Interviewer: The target is the mechanosensitive ion channel protein MscS from Bacteroidales.

Target sequence: MSGRLRVGDYIECDGIRGKVDNITYQSTQIEAVDGSIMAFPNSSLFAKNFKNLTRNNSYEFLGLPVGVAYGTDVEHARKVILNALAPLRKSDKFGRQVVEEKYGIQVVLNGFGDSSVDLVVKQYVLVDQRTGYIAAANERIYNALNASGIEIPFPQRDLNIRQMPSSDAN

Starting minibinder: SHHHMSSEQKRSLIAQLKRRIKRLERRYKRLKELLKNGGDSPAIKAKMKRVAKNLANMFKFLKRLIKQ

Folding the sequences together gives this model.
């Protein structure tokens, strides 16, 4: 038990992923991504093929959306973002690389909105560091874009959702 | 690294941006008709101004994207 599973570990079993919230002699409780608490009898859980995503040093793909104004030099924005994220590529306190080094961090032009050029920051991140990484990355990107004078556009409300089909719906 | 887009990626983005421009041009036209038919509205005028600014910036971006 203790060598395979600890409170705070992220596990996946039967396609259900969750963070171990509590372990008793008889059961293991996990908090699923929707916030629900599920309990598994320990005998049942360990008879199954479950994955310990924390102890396996599992990485997951992360795509962070970043919108910039249409007047922006995309190459400049890419450099600003990559520089802002460089400190987050460090090892965690257990010597694990938070960002998977094989793939690194990529900033790609993903598409276009009404007010924005839509970029995506792509990386693979340790599953158990993912939430902290997202928060730190978003803050660093926001601050760096602002400090560099790169405009982050406000979303414009799309009135087309409120326009029912008109006679010239083309 | 991949600072340069492939020709296929570039064509896809150009097509996407052109479609977005056309959609926003139609929106501008519809706002203009609403203003004409519904009387003077500061809210509609403000939205038309923002849409026009975005269109101008989209055309500049499109020109730059094609030139790459």
């Amino acid at each position: 038990m203790s060598g395979r599973l600890r409170v705070g570990d992220y596990i996946e079993c039967d396609g259900i992923r969750g963070k171990v919230d509590n372990i008793t002699y008889q059961s293991t409780q996990i908090e699923a991504v929707d916030g629900s608490i599920m309990a598994f009898p320990n005998s049942s859980l360990f008879a199954k093929n479950f994955k310990n995503l924390t102890r396996n040093n599992s990485y997951e793909f992360l795509g962070l959306p970043v919108g910039v104004a249409y007047g922006t030099d995309v190459e400049h924005a890419r450099k600003v973002i990559l520089n802002a994220l460089a400190p987050l590529r460090k090892s965690d306190k257990f010597g694990r690389q938070v960002v998977e080094e094989k793939y690194g961090i990529q900033v790609v032009l993903n598409g276009f909105g009404d007010s924005s050029v839509d970029l995506v920051v792509k990386q693979y991140v340790l599953v158990d560091q993912r939430t902290g990484y997202i928060a730190a990355a978003n803050e660093r990107i926001y601050n760096a874009l602002n400090a560099s004078g790169i405009e982050i556009p406000f979303p414009q409300r799309d009135l087309n959702i409120r326009q029912m089909p008109s006679s010239d719906a083309n | 690294s991949h600072h340069h887009m492939s020709s296929e990626q570039k064509r896809s983005l150009i097509a996407q941006l052109k479609r977005r421009i056309k959609r926003l041009e139609r929106r501008y036209k519809r706002l203009k008709e609403l203003l004409k038919n519904g009387g003077d509205s500061p809210a509609i005028k403000a939205k038309m101004k923002r849409v026009a600014k975005n269109l101008a910036n989209m055309f500049k971006f499109l020109k730059r994207l094609i030139k790459q």

Designer: All structures and binding effects here are computed, not measured.

Interviewer: The first candidate changes the binder's Leu13 to Phe, in helix 1, where leucine rests on the target's Leu109 and Phe112. Which way would binding move?

Designer: Upward, by prediction, so Phe13 stays. It keeps both partners, and its larger ring probably covers that hydrophobic surface better. Binder Leu34 also reaches target Ile161.

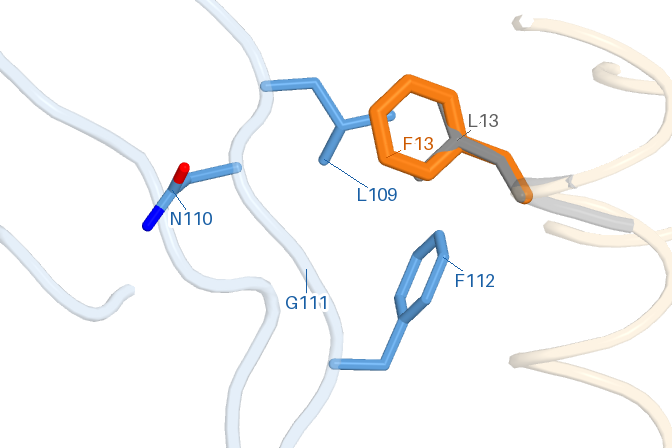
Leu13 to Phe beside target Leu109 and Phe112, with the old side chain gray, the new one orange and target residues blue. In every panel, a dashed line is a polar contact in that particular model; the discussion ignores those that don't recur across predictions.

Interviewer: Next come Leu17 to Phe and Ser41 to Val. Leu17 touches the target's Tyr70 and Phe112, while Ser41, in a loop, has no steady partner. Gain, loss or neutral?

Designer: A large predicted loss, with no reliable binding arrangement. The ring may crowd the target's aromatics, but the two substitutions cannot be separated.

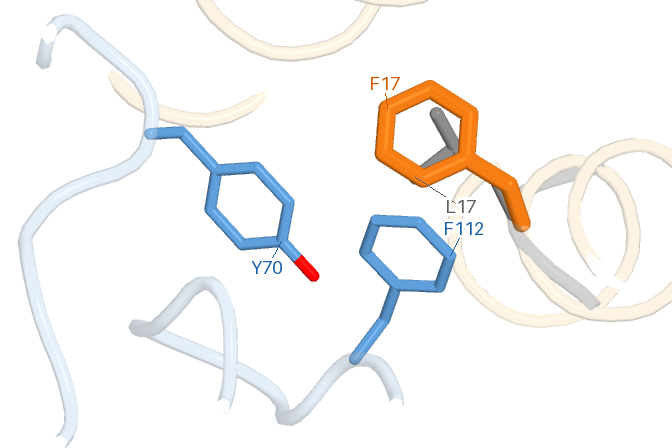
Leu17 to Phe, overlaid on the earlier pose, with target Tyr70 and Phe112.

Interviewer: His4, near the binder's N-terminus, makes no lasting contact. Could His4 to Tyr tighten the hold?

Designer: No, the modelled hold stays similar, and His4 remains. Tyrosine finds no partner either, though the binder shifts and its Leu34 leaves target Ile161.

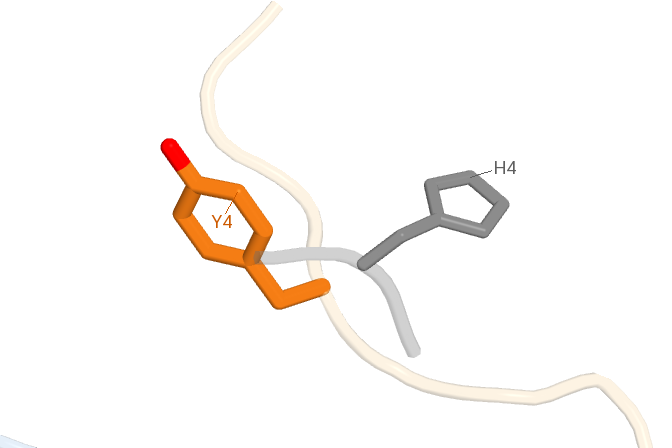
His4 to Tyr, with no target residue close enough to draw.

Interviewer: Gln16, in helix 1, lies against target Phe112. With Gln16 to Leu, does the binder bind more tightly than the best design so far?

Designer: No, predicted binding is weaker. Leucine still touches Phe112, so the contacts don't explain it. Glutamine's amide may matter, since it hydrogen-bonds to that residue's backbone in the starting design.

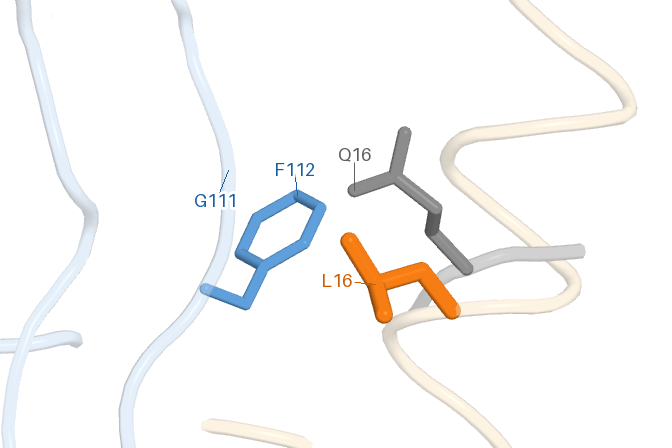
Gln16 to Leu beside target Gly111 and Phe112.

Interviewer: In helix 2, Phe61 sits against the target's Val74, Phe112 and Val117. Where would Phe61 to Leu send binding?

Designer: Upward in the prediction, and Leu61 is kept. It trades the valines for target Tyr70 while retaining Phe112. The smaller side chain may let the binder settle better: its Phe13 now reaches target Asn110, its Gln16 reaches Gly111, and its Lys47 hydrogen-bonds to Arg157's backbone.

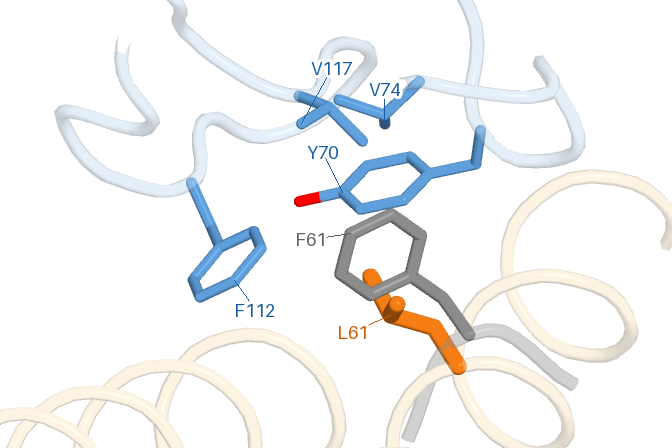
Phe61 to Leu among target Tyr70, Val74, Phe112 and Val117.

Interviewer: How would you label Arg27 to His, Arg50 to Trp and Lys53 to Arg together? Arg27 touches target Gln156 and forms a salt bridge with Asp158. Arg50 and Lys53, in helix 2, only graze target Gln156 and Glu151, respectively.

Designer: Neutral, as computed, so none is adopted. Trp50 lies on target Ser115 and Gln156, and Arg53 pairs with Glu151. But the binder shifts, and its positions 27 and 30 both lose their bridges to Asp158. The gains and losses may cancel.

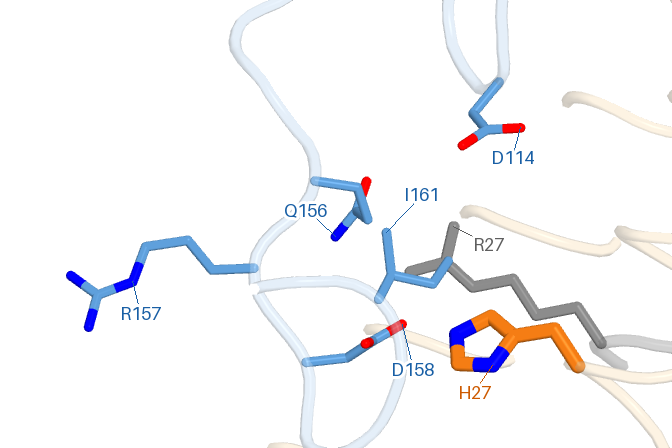
Arg27 to His near target Asp114, Gln156, Asp158 and Ile161.

Interviewer: Along helix 1, Arg20 hydrogen-bonds to target Phe112's backbone and pairs with Asp114, Leu24 touches Asp114, and Arg30 pairs with Asp158. Could Arg20 to Phe, Leu24 to Thr and Arg30 to Leu improve the grip?

Designer: No, the predicted grip is far looser. Phe20 lies along target residues 112 to 114 without the polar bonds, the other two lose contact, and the binder shifts. Removing two positive charges opposite aspartates is a likely cause, though no substitution is isolated.

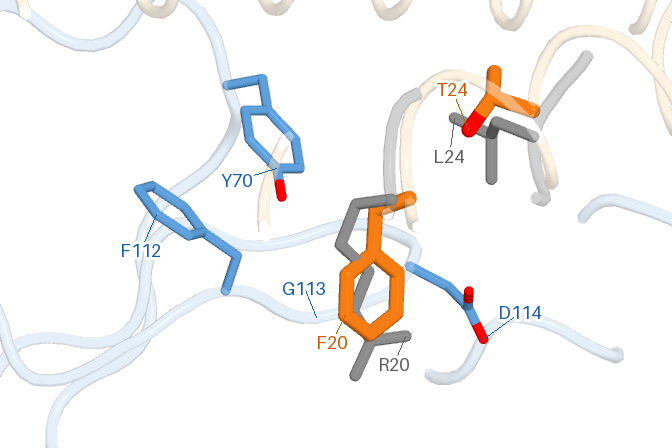
Arg20 to Phe and Leu24 to Thr near target Phe112, Gly113 and Asp114.

Interviewer: Now His2 to Phe and His4 to Tyr in the N-terminal tail, plus Ala43 to Glu in helix 2. None of the old residues has a steady partner. Is binding tighter?

Designer: Yes, it is predicted to be, and all three carry forward. Only Phe2 makes a new contact, with target Leu109. Extra hydrophobic cover is a plausible reason, but Phe2 never appears alone.

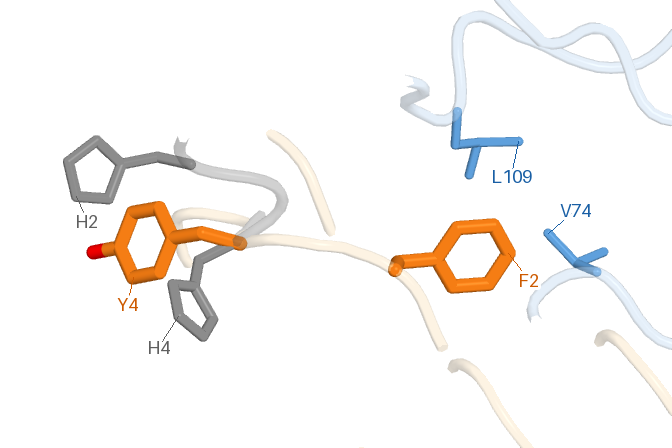
His2 to Phe and His4 to Tyr near target Val74 and Leu109.

Interviewer: Leu17 currently leans on target Phe112. Which direction does Leu17 to Ala take binding?

Designer: Sharply downward in the prediction, with no dependable placement of the binder. Alanine probably leaves a hollow. With the earlier phenylalanine candidate, this suggests that the site needs about leucine's size and shape.

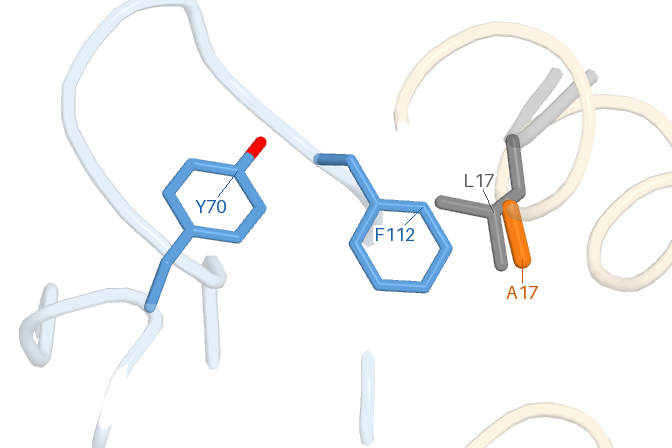
Leu17 to Ala beside target Tyr70 and Phe112.

Interviewer: Leu31, farther along helix 1, has no stable target contact. Is Leu31 to Ala a gain, a loss or neutral?

Designer: Neutral by prediction, so Leu31 stays. Alanine makes no contact either, and this position seems to contribute little to the interface.

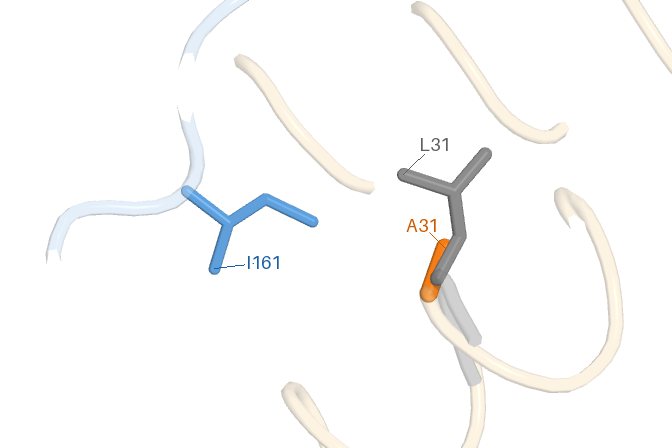
Leu31 to Ala near target Ile161.

Interviewer: Could Arg20 to Ile with Leu34 to Phe strengthen the hold? Arg20 has its bonds to target Phe112 and Asp114, and Leu34 now has no partner.

Designer: No, the computed hold is much weaker. Ile20 touches target Tyr70 and Phe112, and Phe34 stays unengaged. The binder shifts, gaining hydrogen bonds to target Gly71, but its Arg23 loses Asp114 and its Asn57 loses Tyr70. Both candidates lacking Arg20 fare badly, which suggests that its polar bonds anchor the helix, though both carry other substitutions.

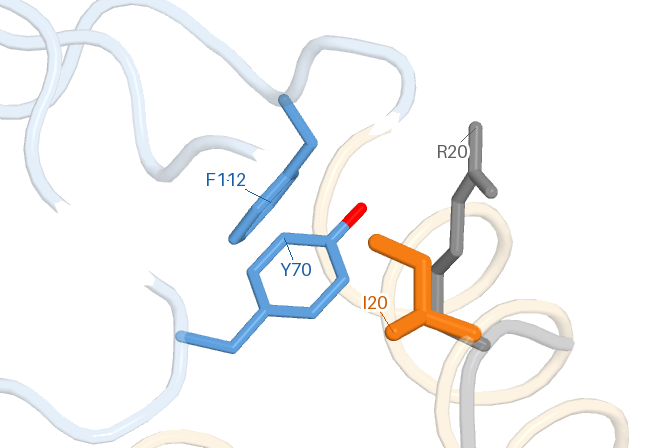
Arg20 to Ile beside target Tyr70 and Phe112.

Interviewer: Gln16 now touches target Gly111 and Phe112 and hydrogen-bonds to the latter's backbone, while Arg50 brushes Gln156. Do Gln16 to Phe and Arg50 to Gln beat the best design so far?

Designer: No, predicted binding is far weaker. Phe16 keeps the packing but cannot form the hydrogen bond, and Gln50 still only brushes Gln156. As with leucine, losing the amide probably hurts, though the lost charge at position 50 may contribute.

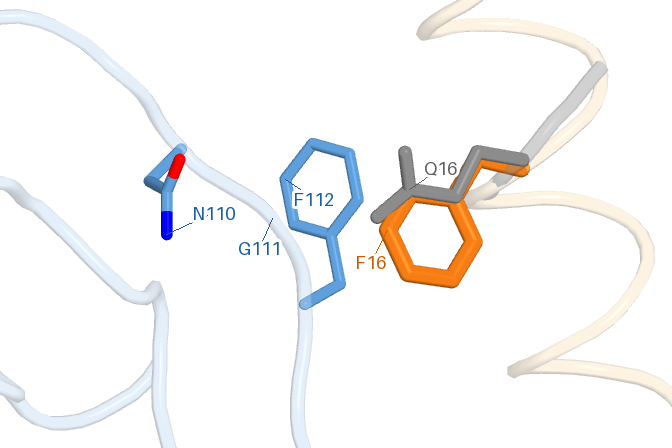
Gln16 to Phe beside target Asn110, Gly111 and Phe112.

Interviewer: Ser41 sits unengaged between the helices. How would binding move with Ser41 to Glu?

Designer: Probably nowhere; the prediction is flat, and Ser41 remains. Glutamate finds no partner. That tolerance hints that Phe17 caused the earlier loss, although valine here could behave differently.

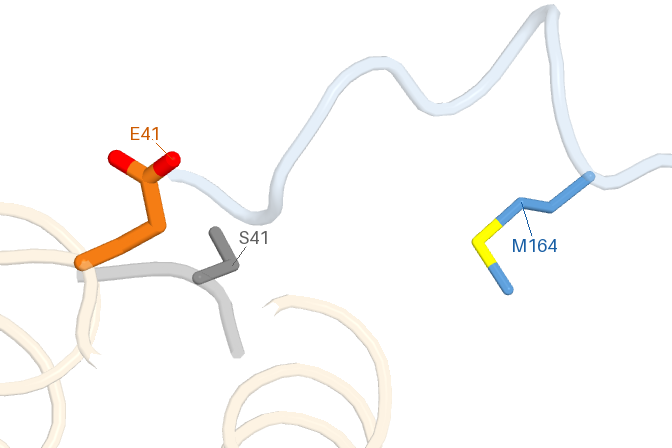
Ser41 to Glu near target Met164.

Interviewer: Lys47, in helix 2, now just skims the target's Arg157 and Asp158. What label does Lys47 to Ala get?

Designer: A predicted neutral, so it is not kept. Alanine loses those faint contacts, which apparently add little.

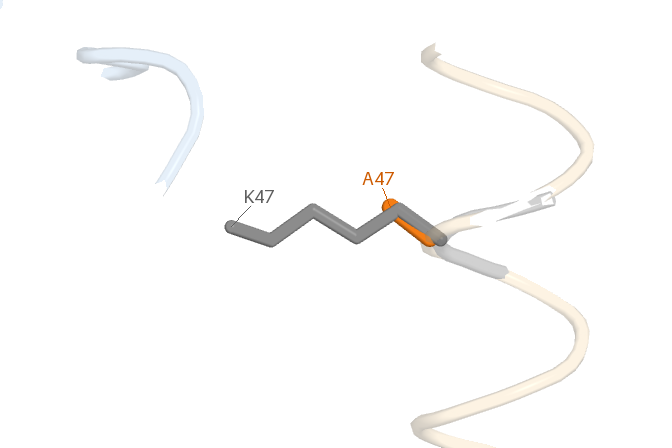
Lys47 to Ala, with no target residue close enough to draw.

Interviewer: Asp40, in the connecting loop, has no steady partner, and Val51, in helix 2, hardly reaches target Gln156. Could Asp40 to Arg and Val51 to Lys give a firmer hold?

Designer: Yes, a firmer modelled hold, and both are kept. Lys51 forms a salt bridge with target Asp158, and binder Arg27 gains packing against it. Arg40 makes no steady contact. The bridge is the likeliest reason, but added positive charge from either substitution may help.

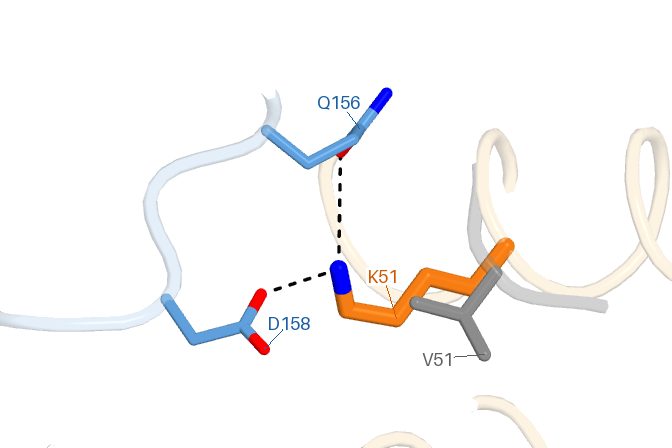
Val51 to Lys beside target Gln156 and Asp158.

Interviewer: Tyr4 now touches target Val108 and hydrogen-bonds to Leu109's backbone. Asn57, in helix 2, touches target Tyr70 and Gly71 and hydrogen-bonds to Tyr70's backbone. Leu34 has no partner. Do Tyr4 to His, Leu34 to Met and Asn57 to Gly tighten binding?

Designer: No, predicted binding is weaker, so they are dropped. His4 and Met34 have no steady contacts, and Gly57 scarcely reaches its neighbors. The binder shifts, and its Phe2 leaves target Val74 and Leu109. Two hydrogen bonds disappear and glycine may loosen the helix, which probably outweighs a new bridge from binder Lys53 to target Glu151.

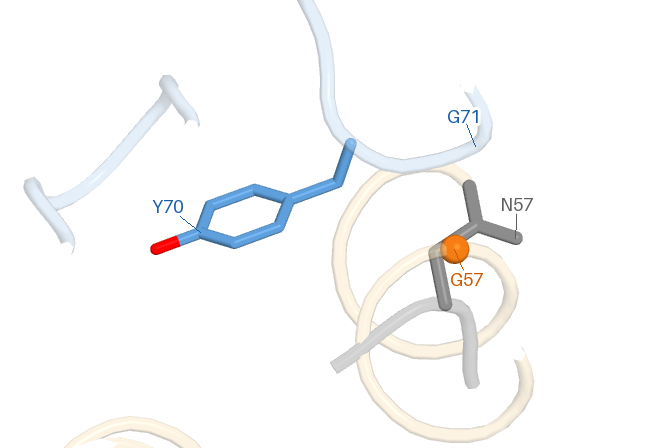
Asn57 to Gly beside target Tyr70 and Gly71.

Interviewer: Which design is best overall?

Designer: The one carrying His2 to Phe, His4 to Tyr, Leu13 to Phe, Asp40 to Arg, Ala43 to Glu, Val51 to Lys and Phe61 to Leu. It is predicted to bind far better than the start, with a confidently modelled interface.

Final sequence: SFHYMSSEQKRSFIAQLKRRIKRLERRYKRLKELLKNGGRSPEIKAKMKRKAKNLANMFKLLKRLIKQ

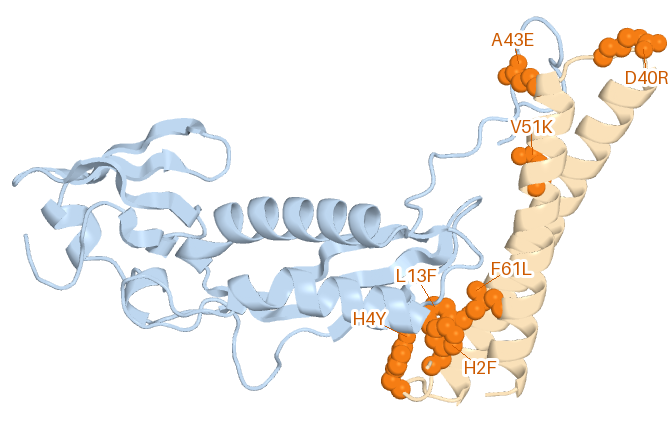
The final complex, with the target pale blue, the binder pale orange and changed side chains as orange spheres.

Interviewer: What does this target want from a binder?

Designer: The predictions favor hydrophobic cover around the target's Tyr70, Leu109 and Phe112, with size matched to each site: phenylalanine at binder position 13 and leucine at 17 and 61, supported by Met58 and Leu65. The aromatic tail residues Phe2 and Tyr4 extend that cover.

They also favor polar side chains that reach the target's backbone, with Gln16 and Arg20 bonding to Phe112 and Asn57 to Tyr70. The target's Asp114 and Asp158 suit positive partners, supplied by Arg20, Arg23, Arg27 and Lys51.

They argue against shrinking Leu17, probably against enlarging it, and against hydrophobic replacements for Gln16 or Arg20, which can keep the packing while giving up the polar bonds.